User: The target is the transcriptional antiterminator Rof from Hydrogenovibrio.

Target sequence: MSISCHLYDQFEIAIMKHQQVKLSFHANKPDFVGHLKDLRTREGKEFVITESGDEICLDDVTDITVV

Starting nanobody, numbered sequentially along the chain: EVQLVESGGGLVQPGGSLRLSCAASGRTFGIRISGWFRQAPGQEREFVALILAANGVTDYSDSAKGRFTISRDNAKNTVYLQMNSLKPEDTGVYFCAALVGGETTPPYWGQGTQVTVSS

Co-folded model of the target and the binder:
């Protein structure tokens, strides 16, 4: 939970600053590289919305870095 | 809905100081991040400073570090930018921005306040 809260702040910061980010995922999914535009809560889960409109569940994300 | 109103801009000599205020109204307890951006003529809006509502963590642009301080007064729903040692390159329109959790919209923006640093 505390790690998820720290990650959530980093998503909010990246959206606010319009930063390009790299997202890493559990289970050897390929990294996402791009811009984020919004955060949404749906059915008790948190999602980030990419600039292209894709939804990524924060539960799947292990790290966010600015690139 | 959140509305942001900036104030405190003006004309100041190099080396001077200004304190900008950003008064928030509406659903202000939902604000997750407050920040300041600026825009000089012919340039894109650039990040200056931000502060997280939950824990008070701050971040600054390289040009602001050591000279500017962002702070928040939660009782007044107001965010401040103390600007010291001002330089002509700090001239521009300063915008307050707020990111509200759980909303689908981009950050809310104020109307801007002009800061001019000139001898």
């Amino acid at each position: 939970m505390s790690i998820s809260c720290h990650l959530y702040d980093q998503f909010e910061i990246a959206i606010m600053k319009h930063q390009q980010v790299k997202l890493s995922f559990h289970a050897n999914k390929p990294d996402f590289v791009g811009h984020l535009k919004d955060l949404r809560t749906r059915e008790g889960k948190e999602f980030v919305i990419t600039e292209s409109g894709d939804e990524i569940c924060l539960d799947d994300v292990t790290d966010i870095t600015v690139v | 809905e959140v509305q942001l109103v900036e104030s405190g801009g003006g004309l100041v000599q190099p080396g001077g100081s200004l304190r900008l205020s950003c008064a928030a109204s509406g659903r202000t307890f939902g604000i997750r991040i407050s920040g300041w951006f600026r825009q000089a003529p012919g340039q894109e809006r650039e990040f200056v400073a931000l502060i997280l509502a939950a824990n008070g963590v701050t971040d600054y642009s390289d040009s602001a570090k050591g000279r500017f301080t962002i702070s928040r007064d939660n009782a007044k729903n107001t965010v401040y930018l103390q600007m010291n040692s001002l330089k002509p390159e700090d001239t521009g329109v300063y915008f307050c921005a707020a990111l509200v959790g759980g909303e689908t919209t981009p950050p809310y923006w104020g109307q801007g306040t002009q800061v001019t640093v000139s001898s």

Model: All structures and effects on binding discussed here are computed, not measured.

User: The first step is G102L, in the binder's CDR3. What happens?

Model: The predicted effect is negative. Glycine only grazes the target's L39, and with leucine the model cannot settle on a placement for the binder. The loop may need glycine's small size or flexibility. The starting design remains the parent.

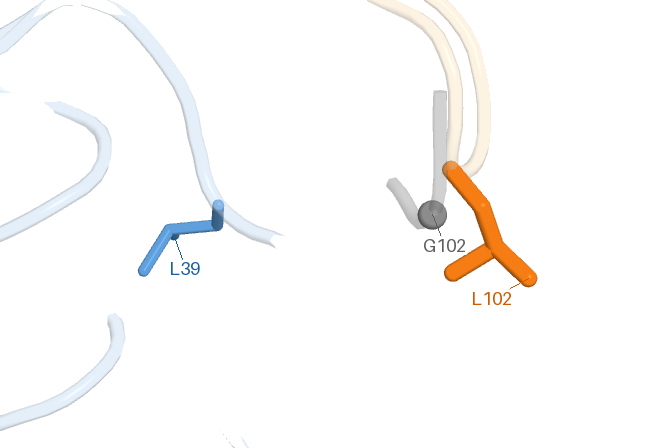
G102L near target L39, with the old side chain in gray, the new one in orange and target residues in blue. In every panel, a dashed line is a polar contact in that particular model; the text counts only contacts that most of the models share.

User: What about L52R+E103D?

Model: This pair is expected to enhance affinity and becomes the parent. In CDR2, leucine rests against the target helix at D9 and I13, whereas arginine forms salt bridges with its acidic D9 and E12 and a hydrogen bond to the D9 backbone.

In CDR3, E103 only brushes target D38 and L39, but D103 pairs backbone to backbone with T41 on the same strand. The binder's T105 also gains hydrogen bonds to D38 and L39. Either substitution, or both, could account for the gain.

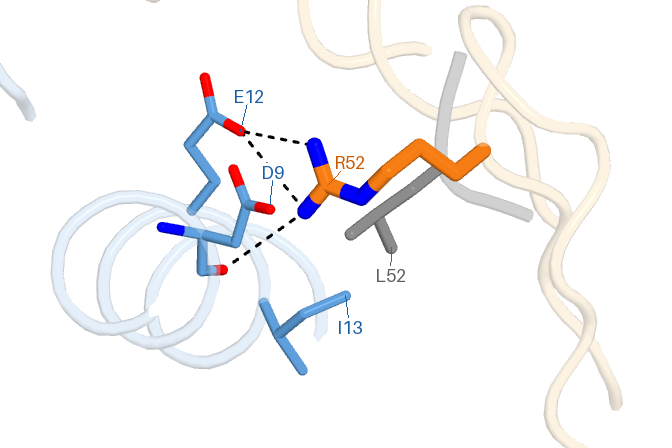
L52R with target D9, E12 and I13.

User: And R32E, in CDR1?

Model: It is predicted to be harmful, so the parent stays. Arginine makes salt bridges with the target's D9 and E12. Glutamate gives these up and puts a negative charge beside E12, probably turning attraction into repulsion.

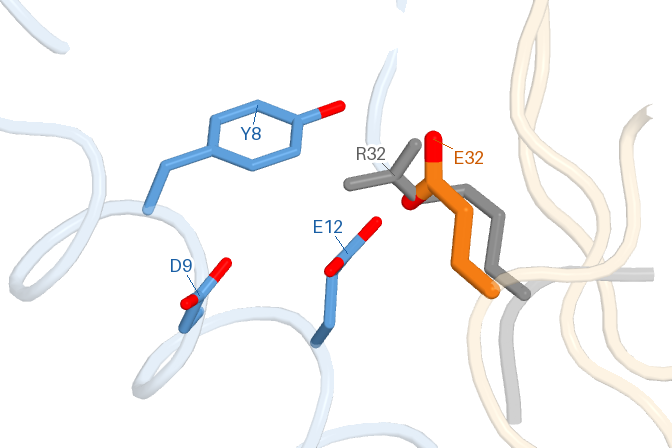
R32E with target Y8, D9 and E12.

User: How does T104I+T105I fare in CDR3?

Model: It is computed to be unfavorable and is dropped. Both threonines hydrogen-bond to the target's D38, and T105 also to the L39 backbone. I104 merely skims the strand, while I105 keeps its backbone bond to D38 and nonpolar contact with L39. Losing the hydroxyls may matter, as may the added bulk.

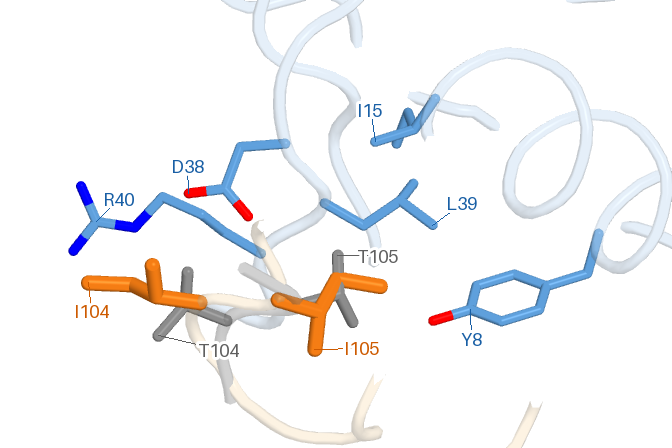
T104I+T105I with target Y8, I15, D38, L39 and R40.

User: What does D103Y do?

Model: It is expected to reduce affinity, so aspartate stays. Both residues make the same backbone hydrogen bond with the target's T41, which leaves the decline unexplained by the contacts.

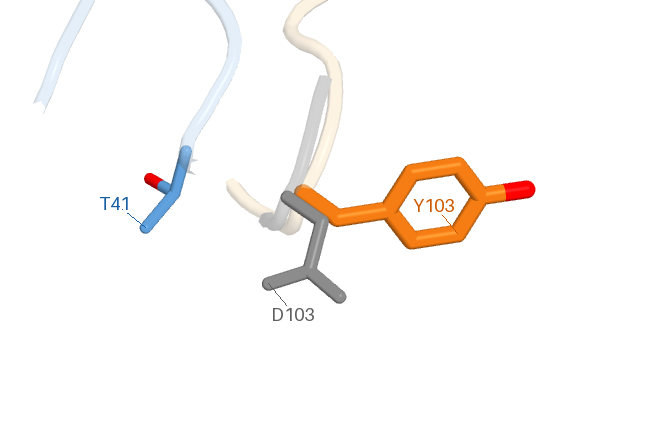
D103Y with target T41.

User: And D59Y, in CDR2?

Model: This variant is much less likely to bind, by the model, and is set aside. Aspartate forms a salt bridge with the target's K17, and with tyrosine no reliable complex emerges. A bulky, neutral ring is presumably a poor substitute for that charge pair.

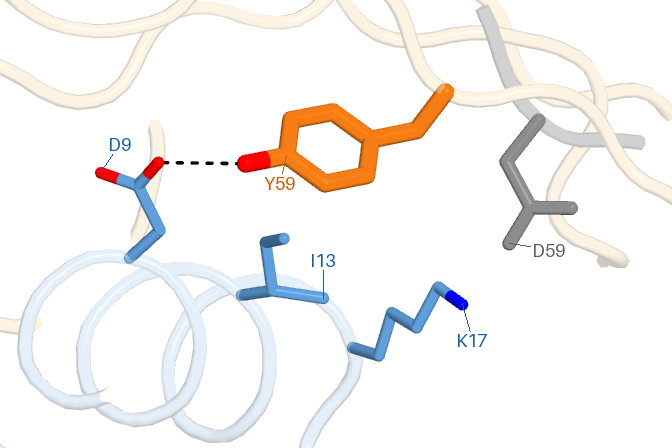
D59Y with target D9, I13 and K17.

User: What comes of P107L, in CDR3?

Model: The predicted effect is positive, and it is carried forward. Proline lies against the target's I15, while leucine lies against M16. A longer nonpolar side chain may fit this hydrophobic part of the helix better, and removing proline could also free the loop's backbone.

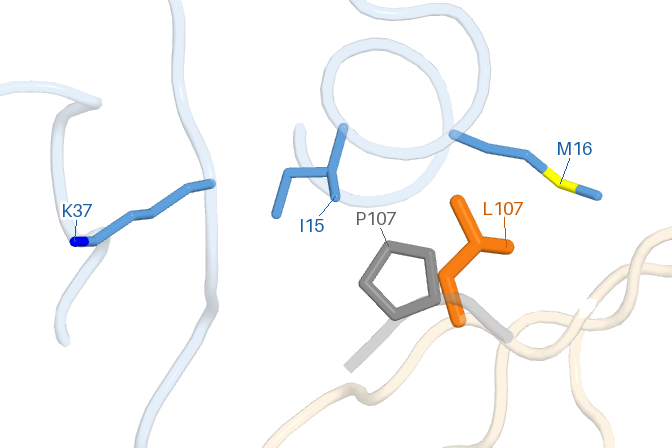
P107L with target I15, M16 and K37.

User: How about G102Y+D103W?

Model: It is predicted to be very harmful and is not kept. Y102, like glycine, has only slight contact with the target. W103 retains the backbone bond to target T41 and also leans on that residue. The contacts offer no clear cause, though it agrees with the earlier steps that put bulk at either position.

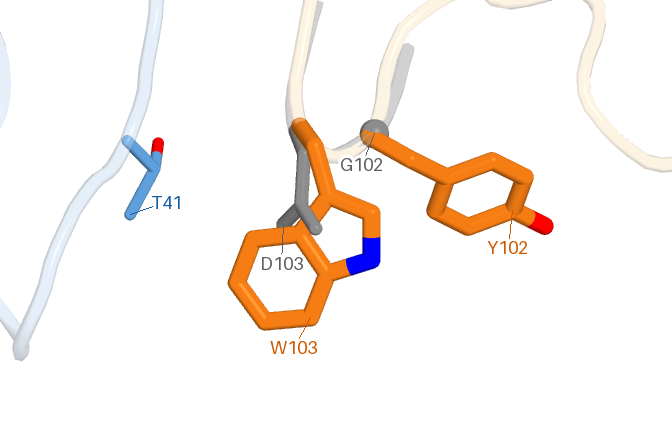
G102Y+D103W with target T41.

User: What does R32E do on the current parent?

Model: Again it is expected to reduce affinity, and arginine stays. The salt bridges to target D9 and E12 give way to like charges side by side, and the binder's L99 loses contact with I15. The repeat supports a preference for positive charge here.

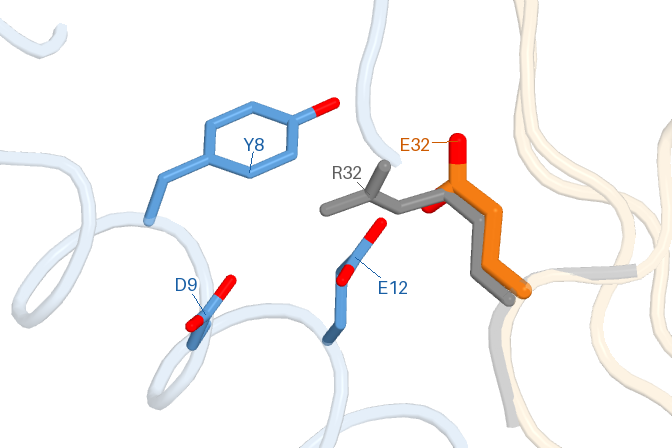
R32E with target Y8, D9 and E12.

User: And T105V?

Model: It is predicted to be harmless but no improvement, so the parent stands. Valine, shaped like threonine, keeps the backbone bond to target D38 and the contact with L39. The hydroxyl's bonds go, as does the contact between binder L99 and target I15, at no evident cost. This suggests that the trouble with T104I+T105I lies at position 104 or in isoleucine's size.

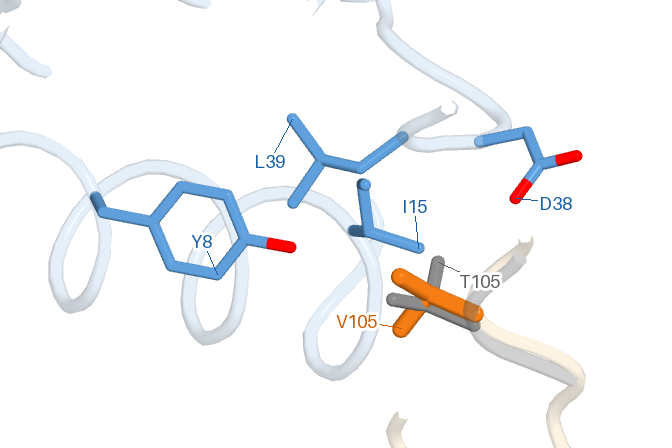
T105V with target Y8, I15, D38 and L39.

User: What happens with G102A+T105G?

Model: The predicted effect is strongly negative, and the pair is discarded. A102 gains contact with the target's L39 and R40, but G105 loses threonine's hydrogen bonds and its hold on L39. The binder's D103 also lets go of T41, and L99 of I15. The loop appears to slip along the strand, and either substitution could be responsible.

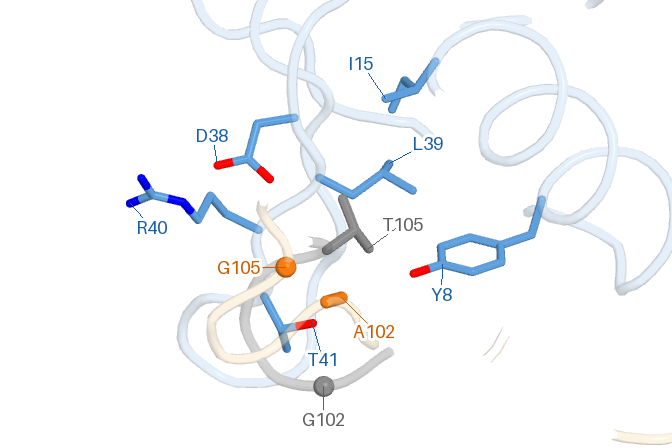
G102A+T105G with target Y8, I15, D38, L39, R40 and T41.

User: What about P106R, also in CDR3?

Model: It is computed to be favorable and gives the new parent. Proline has no lasting contact with the target, whereas arginine lies along D38 and forms a salt bridge with it. Binder T104 gains contact with D38, and L107 with I15.

These gains seem to outweigh the nearby positive charge of target R40 and the loss of the R32 bridge to D9, the L99 contact with I15 and the T105 backbone bond to D38.

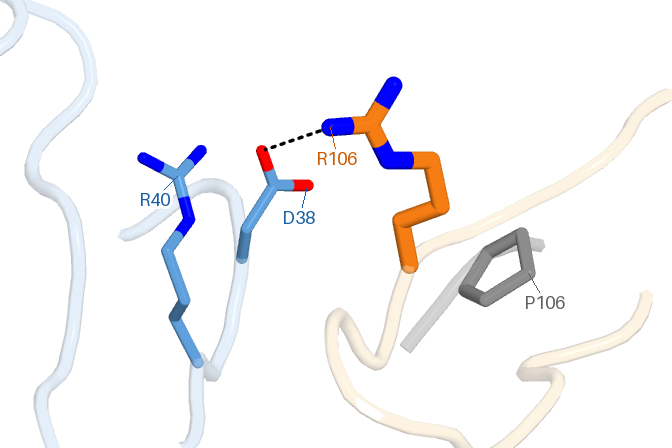
P106R with target D38 and R40.

User: And G35A+L50Q, in CDR1 and CDR2?

Model: The pair is expected to reduce affinity sharply, so it is left out. G35 sits at the edge of the target's M16, and L50 covers I13 and K17. The variant has no dependable modelled position. Alanine might crowd the site, or polar glutamine might suit I13 poorly, but the two cannot be separated.

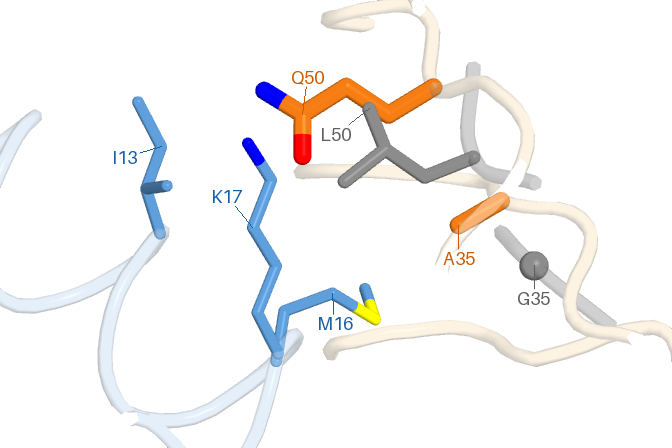
G35A+L50Q with target I13, M16 and K17.

User: How does R52Y+D59E turn out?

Model: By the model, it is far less likely to bind, and the parent is unchanged. Tyrosine touches the target's D9 and I13 but loses arginine's salt bridges and hydrogen bond. E59 still pairs with K17, which points toward position 52 without proving it. Binder R32 and L99 gain contacts on the helix, but L50 leaves K17 and R106 leaves D38.

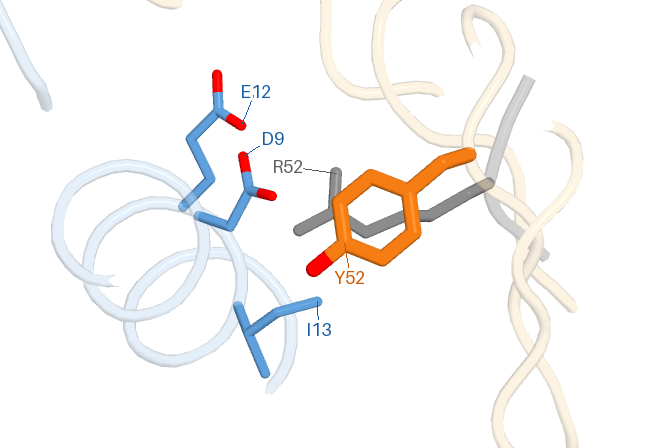
R52Y with target D9, E12 and I13.

User: What does L99H do in CDR3?

Model: It is computed to be highly unfavorable, so leucine stays. Leucine rests on the target's E12. Histidine keeps that contact, reaches M16 and hydrogen-bonds to D38, while binder R32 gains contacts with D9 and E12, and G102 with T41. However, T104 and R106 both lose D38. Histidine may displace better partners for that aspartate, so new contacts need not mean tighter predicted binding.

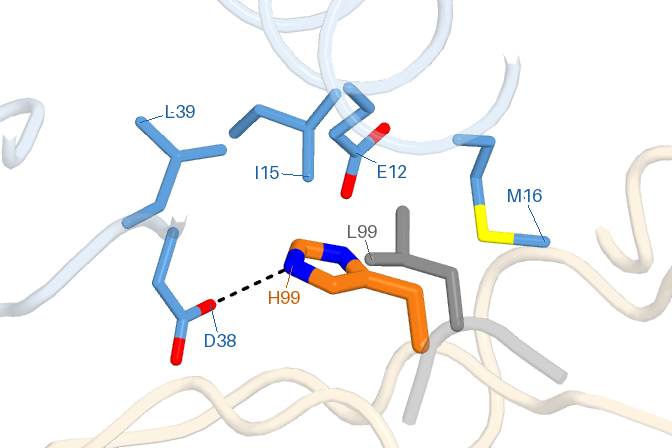
L99H with target E12, I15, M16, D38 and L39.

User: And S34G, in CDR1?

Model: The predicted effect is neutral, and the parent keeps serine. Both residues have only a glancing contact with the target's M16, so the side chain probably contributes little.

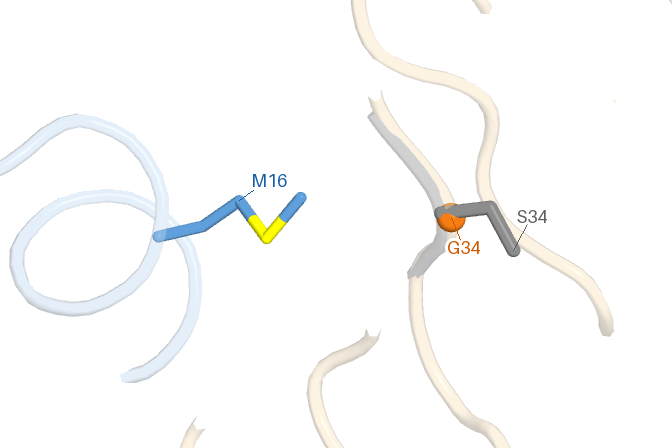
S34G with target M16.

User: What about I33K+D59S?

Model: It is predicted to be severely harmful and is not adopted. In CDR1, I33 nestles against the target's E12 and M16, while D59 pairs with K17. The variant yields no trustworthy complex. Charged lysine may be ill suited to M16, and serine cannot make the salt bridge, so either could be to blame.

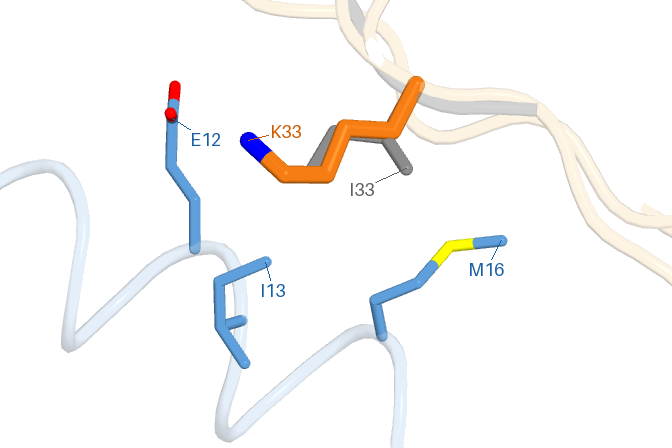
I33K, laid onto the parent's pose, with target E12, I13 and M16.

User: Which design is best overall, and what does this target want from a binder?

Model: The best carries L52R+E103D+P106R+P107L. It is far more likely to bind than the start, by the model, and its interface is predicted with confidence.

Final sequence: EVQLVESGGGLVQPGGSLRLSCAASGRTFGIRISGWFRQAPGQEREFVALIRAANGVTDYSDSAKGRFTISRDNAKNTVYLQMNSLKPEDTGVYFCAALVGGDTTRLYWGQGTQVTVSS

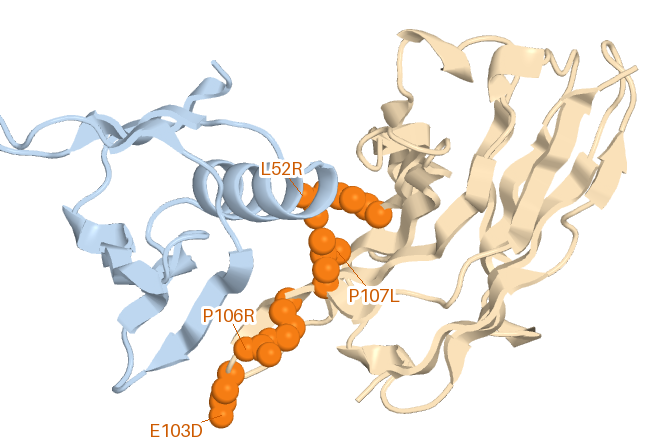
The final complex, with the target in pale blue, the binder in pale orange and side chains that differ from the start as orange spheres.

Along the target's helix, the predictions favor complementary charges: arginines at binder positions 32 and 52 facing the acidic D9 and E12, and an acid at 59 facing K17. They also favor nonpolar cover for I13, I15 and M16, supplied by the binder's I33, L50 and L107. Framework residues F37 and F47 contact M16 and K17, though neither is varied.

Along the target's strand, they favor a CDR3 that pairs its backbone with T41 and L39, with glycine at 102, aspartate at 103, threonine or valine at 105 and arginine at 106 for D38. Leucine at 99 and threonine at 104 appear worth keeping.

The predictions argue against an acid at 32, histidine at 99, bulk at 102 or 103, and loss of the charge at 59. On the weaker evidence of paired substitutions, they also disfavor tyrosine at 52, glycine at 105 and polar residues at 33 or 50.